Side-chain replacements in a minibinder against the putative lipoprotein VirB7

A lone tryptophan sits in a loop of the binding site on VirB7, a putative type IV secretion system lipoprotein from Bacteroidota. The rest of the site consists of a long, largely hydrophobic helical stretch and neighbouring strands and loops. The binder has 66 residues and meets this surface with two helices and the loop between them. Every structure and outcome here is a computed prediction, with no laboratory measurement behind it.

Target sequence: MKKHLLAFSLVLLLAGCEKAIQHAQEDLVIRAMTDGQWVITSFTLNSTNISSDFTNYRFKYYSNKTVDAINNGAVENTGTWEGNANTMTISANFAAPAYPLTLINGNWQITRNSWTYVEATQSSGSDIKTLRLDKQ

Starting binder sequence: SSEDDEEFLKLVREAIKKAKSILQSLKNMRMFVGGEEDEELRKLIDSLIEITEELIEILEKIVKNN

The two are predicted to dock like this:
Amino acid sequence: MKKHLLAFSLVLLLAGCEKAIQHAQEDLVIRAMTDGQWVITSFTLNSTNISSDFTNYRFKYYSNKTVDAINNGAVENTGTWEGNANTMTISANFAAPAYPLTLINGNWQITRNSWTYVEATQSSGSDIKTLRLDKQ
Amino acid sequence: SSEDDEEFLKLVREAIKKAKSILQSLKNMRMFVGGEEDEELRKLIDSLIEITEELIEILEKIVKNN
């Protein structure tokens, strides 16, 4: 049947395209995050604005999936990061972090972004956090 | 409808599912392509989005008309 064969072929083609596109997504996330450094310009914890606790921090992401938390020009902690464009999430894991880095660890749901900023949220237990990163 | 018609529509619905997954992936990629030097890549992704949306529309009409 011609219709059946055409539909079969289309499904196979789309499966191949889906895989190729998913691989390209990973590369784009890495490129976007590792270009430049990032600052936190807004942070809320349960609707309380605590952005001032992050004033002196910069974050540098690397293609080997490490991230430096730079405080006043000195690396305070180096952790790992992941980005997932399929789920629109970004995560960080700093070992034994001191406040305020204790608030950064975990998985963040991206709610809005461009090439120069990321806005994200995280629910952790009863805590609701919002975050805005801007690229420098 | 026969067994052949049912299998055809099953494959069309599967193609719709995959095309929608591709569309979402393209939209997500678009959000990570922001530099001025990326203009050609943005245009390509936008064209692929448009083509994928048109494909989904065609396939959905096939399902609705059967």
């Amino acid at each position: 049947m011609k219709k059946h064969l055409l539909a079969f072929s289309l499904v196979l083609l789309l499966a191949g395209c889906e895989k190729a596109i998913q691989h390209a997504q990973e590369d784009l996330v890495i490129r976007a995050m590792t270009d430049g450094q990032w600052v936190i310009t807004s942070f809320t914890l349960n609707s309380t604005n605590i952005s001032s606790d992050f004033t002196n921090y910069r974050f540098k992401y690397y293609s080997n999936k490490t991230v430096d938390a730079i405080n006043n020009g000195a690396v305070e902690n180096t952790g790992t990061w992941e980005g997932n464009a399929n789920t629109m999430t970004i995560s960080a894991n700093f070992a034994a972090p001191a406040y305020p880095l204790t608030l950064i660890n975990g998985n963040w749901q991206i709610t809005r972004n461009s090439w120069t900023y990321v806005e994200a949220t995280q629910s952790s237990g009863s805590d609701i956090k919002t975050l805005r990163l801007d690229k420098q | 409808s026969s067994e052949d018609d049912e299998e055809f529509l099953k494959l069309v619905r599967e193609a719709i599912k995959k095309a929608k997954s591709i569309l979402q992936s393209l939209k997500n990629m678009r959000m990570f392509v922001g530099g001025e030097e990326d203009e050609e890549l943005r245009k390509l992704i936008d064209s692929l989005i448009e083509i994928t949306e048109e494909l989904i529309e065609i396939l959905e009409k096939i399902v609705k008309n059967n």

Each mutant is made from the best design so far, called the parent sequence, and compared with it. Replacements are always in the binder, and target residues are identified as such.

(1) E14L replaces a glutamate of the first helix that rests against target V11. Predicted affinity stays at the level of the parent sequence, which is kept. Leucine touches the same valine, suggesting that this contact gains little from a more hydrophobic side chain.

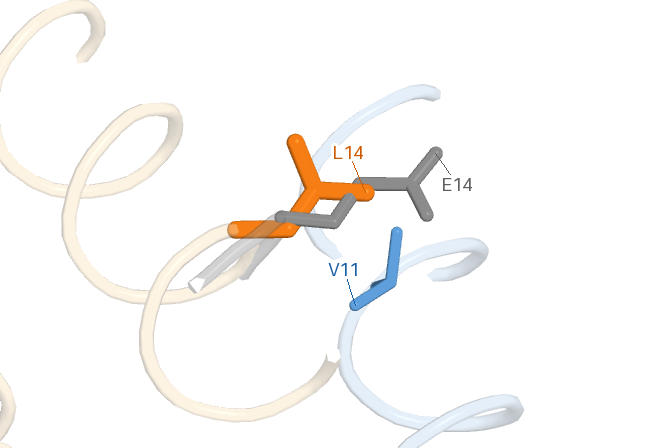
E14L beside target V11, with the old side chain in gray, the new one in orange and the target in blue. Here and below, any dashes link polar atoms that lie close in one sampled model; only those that persist from model to model count as bonds in the text.

(2) A19Y/I22F/F32N alters the first helix, where A19 grazes target L14, I22 meets target L14, E18 and I21, and F32 lies against target V29, A85 and M88. In silico, affinity falls far below that of the parent sequence. No reliable bound arrangement emerges. Crowding by the two new rings and loss of the nonpolar contacts of F32 are both plausible causes.

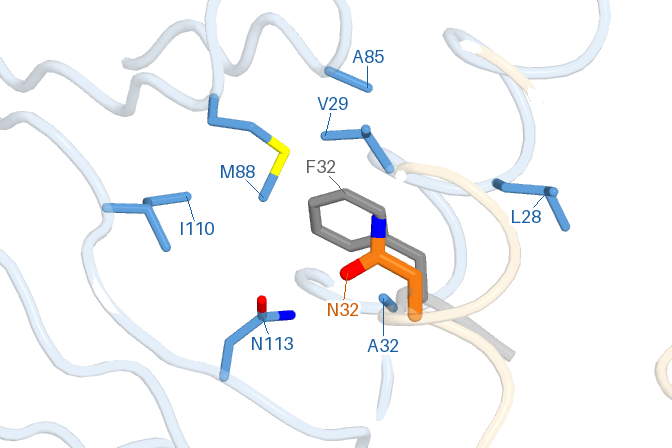
F32N, laid onto the earlier design's pose, among target residues including V29, A85 and M88.

(3) L11A/K18L/S21E also falls in the first helix. L11 touches target H4, A7 and F8, K18 runs along target V11, L14 and A15, and S21 hydrogen-bonds to target E18. With these replacements, the binder's predicted hold loosens. A11 reaches only target A7, L18 keeps target V11 and L14, and E21 sits close to target E18. Repulsion between the glutamates and thinner packing may both contribute.

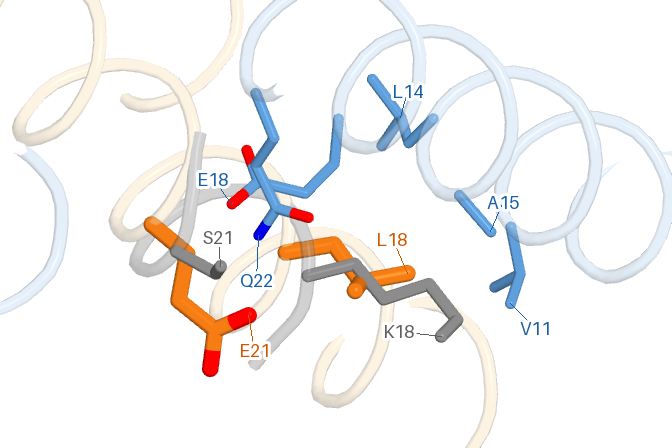
K18L and S21E with target V11, L14, A15, E18 and Q22.

(4) L41F/L55F enlarges two leucines of the second helix, of which L41 skims target L28 and L55 contacts target L14. In this mutant, modelled recognition is poorer than in the parent sequence. F41 remains marginal, while F55 touches target L10 and L14, and binder L59 loses target L10. The larger ring may simply displace an existing contact.

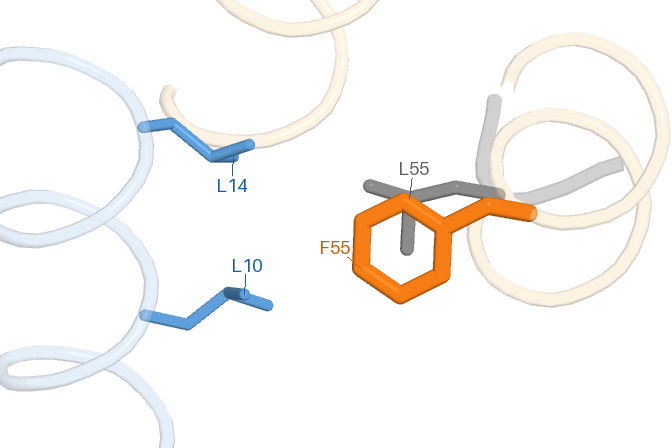
L55F with target L10 and L14.

(5) F8D puts a carboxylate early in the first helix, in place of a ring lying on target K3 and A7. Computed affinity decreases relative to the parent sequence. D8 keeps target K3 and hydrogen-bonds to target H4, but it leaves target A7, and binder L11 loses target H4. The new bond apparently cannot repay the lost packing.

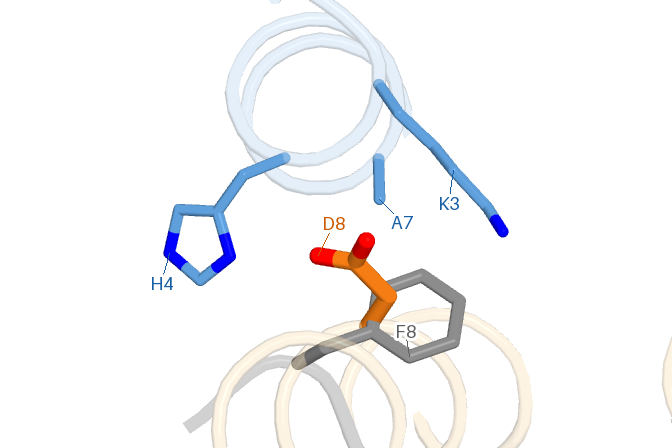
F8D with target K3, H4 and A7.

(6) K18R exchanges the lysine lying along target V11, L14 and A15 for another long cation. Predicted affinity is retained, and the parent sequence stands. Arginine keeps target L14 and A15 and forms a salt bridge with target E18, but gives up target V11, while binder L11 loses target H4. The gain and the losses may cancel.

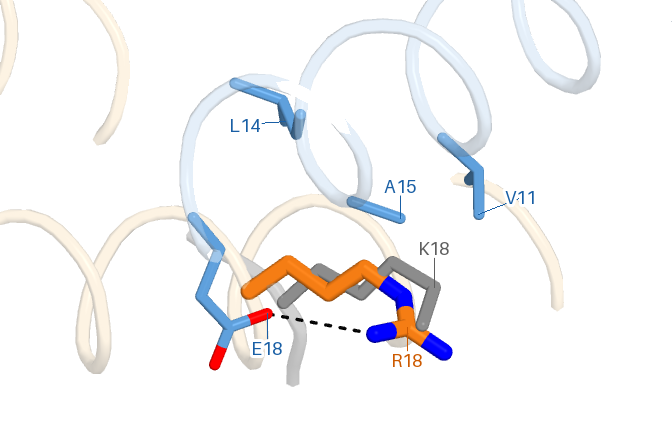
K18R with target V11, L14, A15 and E18.

(7) M31G/L48A trims M31, which ends the first helix against target M88, and L48, a second-helix residue without a lasting target contact. In silico, affinity improves, and this mutant becomes the parent sequence. G31 forms a backbone-to-backbone hydrogen bond with the target's loop tryptophan, W115, while A48 still makes no steady contact. Removing the methionine side chain probably lets the two backbones approach.

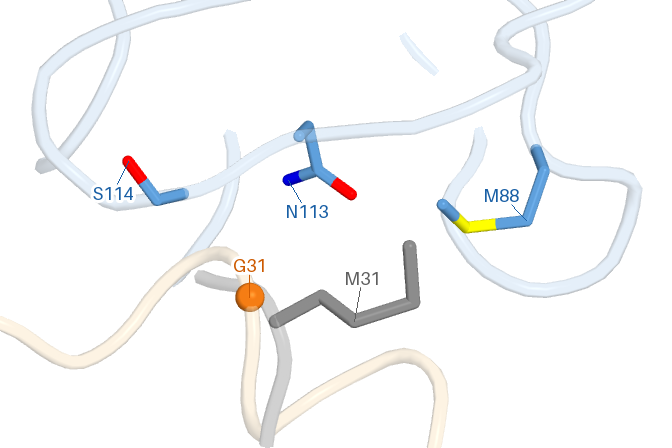
M31G with target M88, N113 and S114.

(8) K18R is made in the new parent sequence, where the lysine already pairs with target E18 and touches target V11, L14 and A15. The modelled hold is essentially unchanged, and the replacement is not kept. Arginine preserves all these contacts except target V11, so the two cations seem to do much the same job.

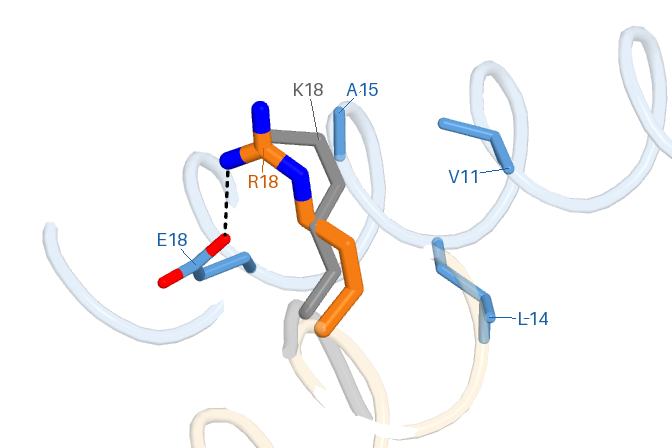
K18R beside target V11, L14, A15 and E18.

(9) E14L again replaces the glutamate that leans on target V11. Predicted recognition is about equal to that of the parent sequence, which remains in place. Leucine keeps the valine contact while binder K18 loses it, so there may be no net gain in packing.

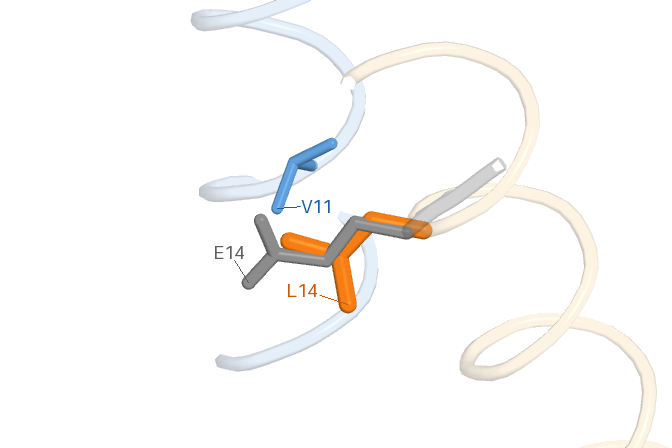
E14L with target V11.

(10) G31M restores methionine in place of the glycine bonded to the backbone of target W115. The mutant has lower computed affinity than the parent sequence. M31 touches target M88 and N113, but the backbone bond disappears, as does a hydrogen bond between binder S25 and target Q25. Because A48 is still present, this reversal isolates a benefit of glycine at position 31.

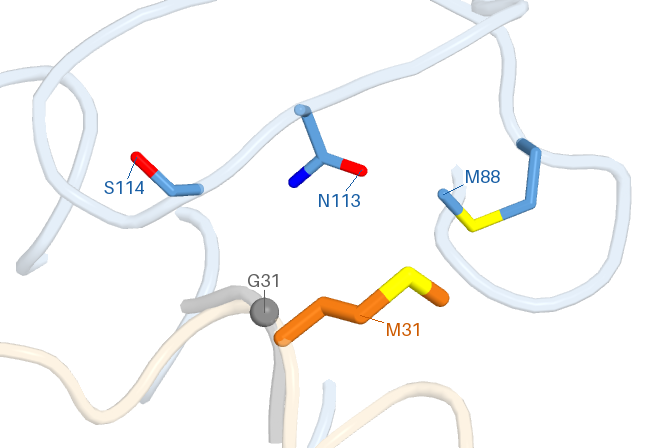
G31M with target M88, N113 and S114.

(11) F8I substitutes a branched aliphatic side chain for the ring on target K3 and A7. Predicted affinity is diminished versus the parent sequence. Isoleucine touches target K3 and H4 but, like aspartate, misses target A7. Hydrophobicity alone seems insufficient here, and the reach or flat shape of the ring may matter.

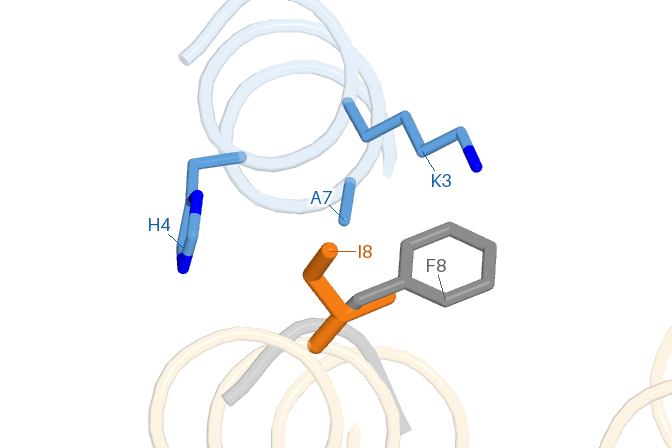
F8I with target K3, H4 and A7.

(12) G34L/L59Y changes a loop glycine that brushes target W115 and a second-helix leucine that rests on target L10. In silico, affinity declines sharply relative to the parent sequence. The binder can no longer be placed with confidence, so there are no contacts to explain the result. Leucine might restrict the loop, or tyrosine might fit poorly beside target L10.

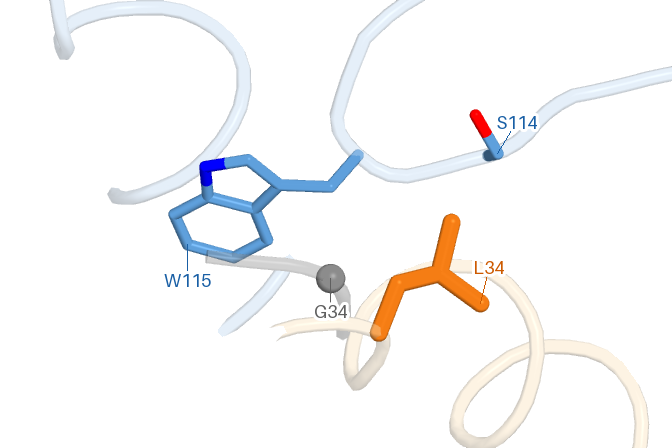
G34L with target S114 and W115.

(13) E14Y/N28L/G31N involves E14, on target V11, and two hydrogen-bonding residues. N28 bonds to the backbone of target A85 while touching target M88, and G31 bonds to target W115. With these replacements, the predicted hold weakens. Y14 keeps target V11 and N31 keeps the backbone bond, but L28 retains only target M88, and binder K18 loses target V11 and A15. Leucine's lack of a hydrogen-bonding side chain is one possible cause among several.

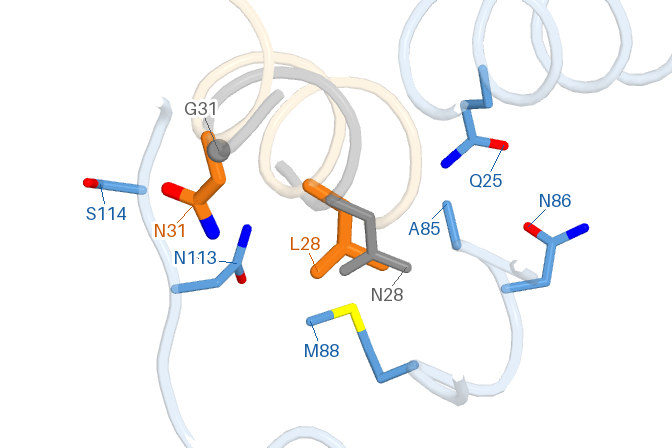
N28L and G31N with target residues including A85, M88 and N113.

(14) L11V/M29E shortens the leucine on target H4, A7 and F8 and replaces a first-helix methionine lying against target I21, Q25 and L28. Modelled recognition is far poorer than in the parent sequence. No dependable complex is obtained. A charge in the largely nonpolar surroundings of position 29 is a likely burden, although the valine may share responsibility.

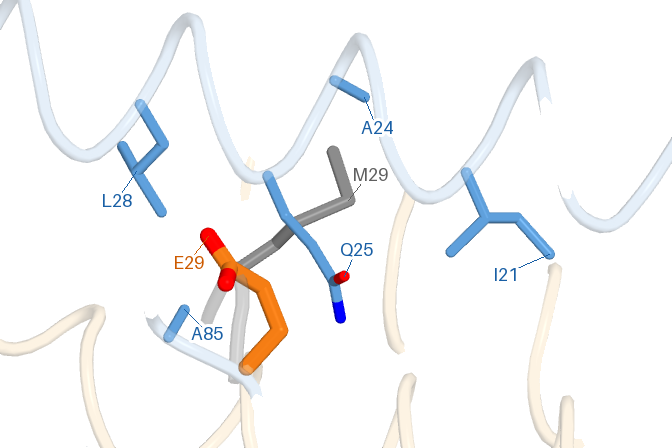
M29E with target I21, A24, Q25, L28 and A85.

(15) A15M lengthens a small first-helix residue that faces target L10. Computed affinity decreases relative to the parent sequence. Methionine reaches target A7, L10, V11 and L14, yet binder L59 loses target L10, as it does in mutant 4. Added bulk here may hold the second helix away from the target.

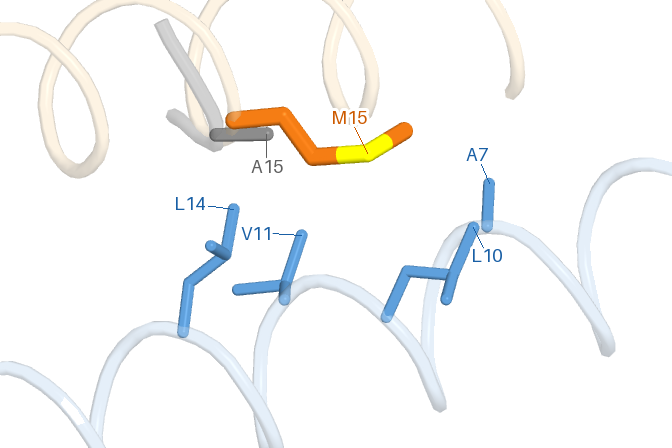
A15M with target A7, L10, V11 and L14.

(16) S21E/G31Y replaces the serine bonded to target E18 and the glycine bonded to target W115. Predicted affinity is reduced versus the parent sequence. Y31 keeps the backbone bond and touches target N113, while E21 again brings a negative charge near target E18. Repulsion would fit both mutants carrying S21E, though neither tests it alone.

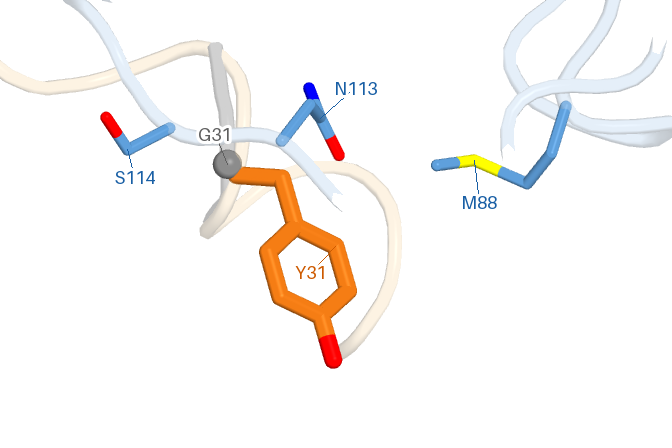
G31Y with target M88, N113 and S114.

(17) F8Y/E14S/G34N alters the ring on target K3 and A7, the glutamate on target V11 and the loop glycine near target W115. In silico, affinity declines relative to the parent sequence. Y8 adds target H4, and S14 scarcely reaches target V11. Backbone bonding to target W115 shifts from G31 to F32 and N34, and binder E36 also touches the tryptophan. F32 trades target A32 for target N113, and binder D38 loses its salt bridge with target R31. This rearrangement around the loop may cost more than it gains.

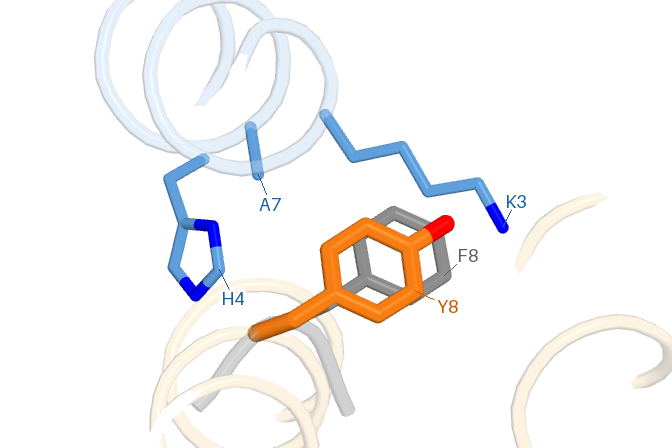
F8Y with target K3, H4 and A7.

(18) L11Q/K18R/M29I changes the leucine on target H4, A7 and F8, the lysine spanning target V11, L14, A15 and E18, and the methionine on target I21, Q25 and L28. The predicted hold tightens, and all three replacements enter the parent sequence. Q11 touches target A7 and F8, R18 keeps target L14 and the salt bridge, and I29 meets target Q25 and L28. Elsewhere, binder N28, F32 and L55 gain target A85, N113 and L14 respectively, while S25 loses its bond to target Q25. The replaced residues themselves touch less of the target, so the benefit may lie in how the whole binder settles, and no single replacement can be credited.

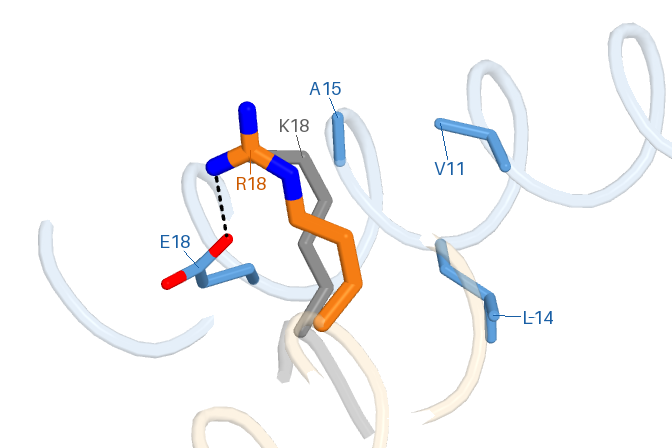
K18R among target V11, L14, A15 and E18.

(19) S25L replaces a first-helix serine that now only grazes target I21 and Q22. Predicted recognition improves over the parent sequence, and the replacement is kept. Leucine lies against target Q22 and N86, and binder I29 gains target I21. The larger side chain probably fills space between the target's helix and the neighbouring loop.

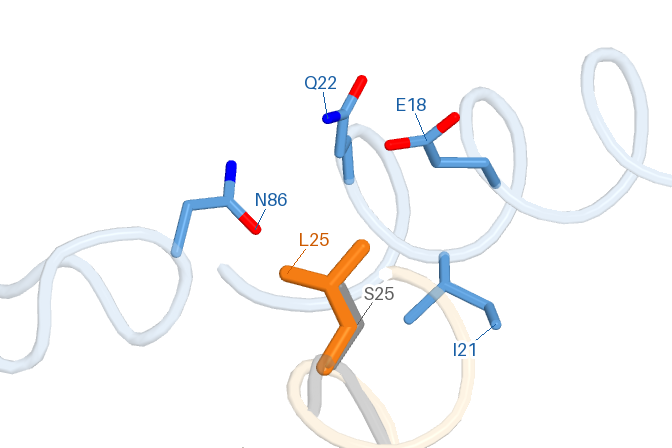
S25L with target E18, I21, Q22 and N86.

The best design overall is mutant 19, which carries L11Q/K18R/S25L/M29I/M31G/L48A. Its interface is modelled with confidence, and its predicted binding is far better than that of the starting design.

Final binder sequence: SSEDDEEFLKQVREAIKRAKSILQLLKNIRGFVGGEEDEELRKLIDSAIEITEELIEILEKIVKNN

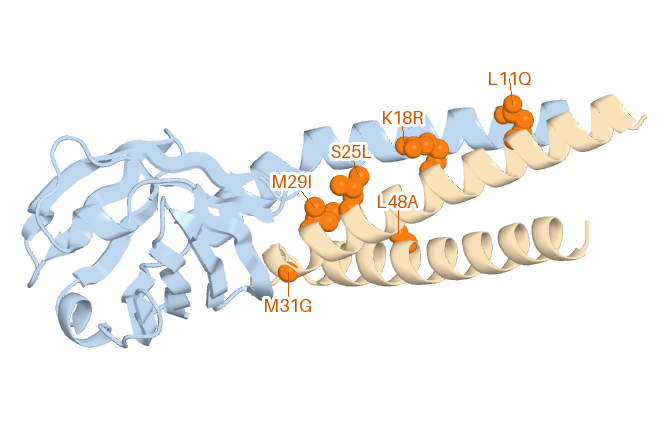
The final complex, with the target in pale blue, the binder in pale orange and the side chains that differ from the start as orange spheres.

Taken together, the predictions favor a binder whose first helix carries most of the interface. Along the target's helical stretch, they prefer phenylalanine to aspartate or isoleucine at position 8, and a small alanine to methionine at 15. Nonpolar residues at 22, 26 and 29 continue this surface, supported from the second helix by leucines at 55 and 59. Target E18 is well matched by lysine or arginine at 18 and a neutral hydrogen-bond donor at 21. Position 14 accepts glutamate or leucine, and position 11 accepts glutamine, at least alongside R18 and I29.

Toward the target's strands and loops, the clearest predicted gains come from leucine at 25 and glycine at 31, whose backbone pairs with target W115. The best design also keeps N28 bonded to target A85, the F32 ring between the target's helix and strands, and D38 paired with target R31. The predictions disfavor bulk that costs L59 its contact with target L10. Less certainly, since the evidence comes from combined replacements, they argue against acidic residues at 21 or 29, large rings at 19, 22 or 59, a small polar residue at 32, and loss of the loop glycine at 34.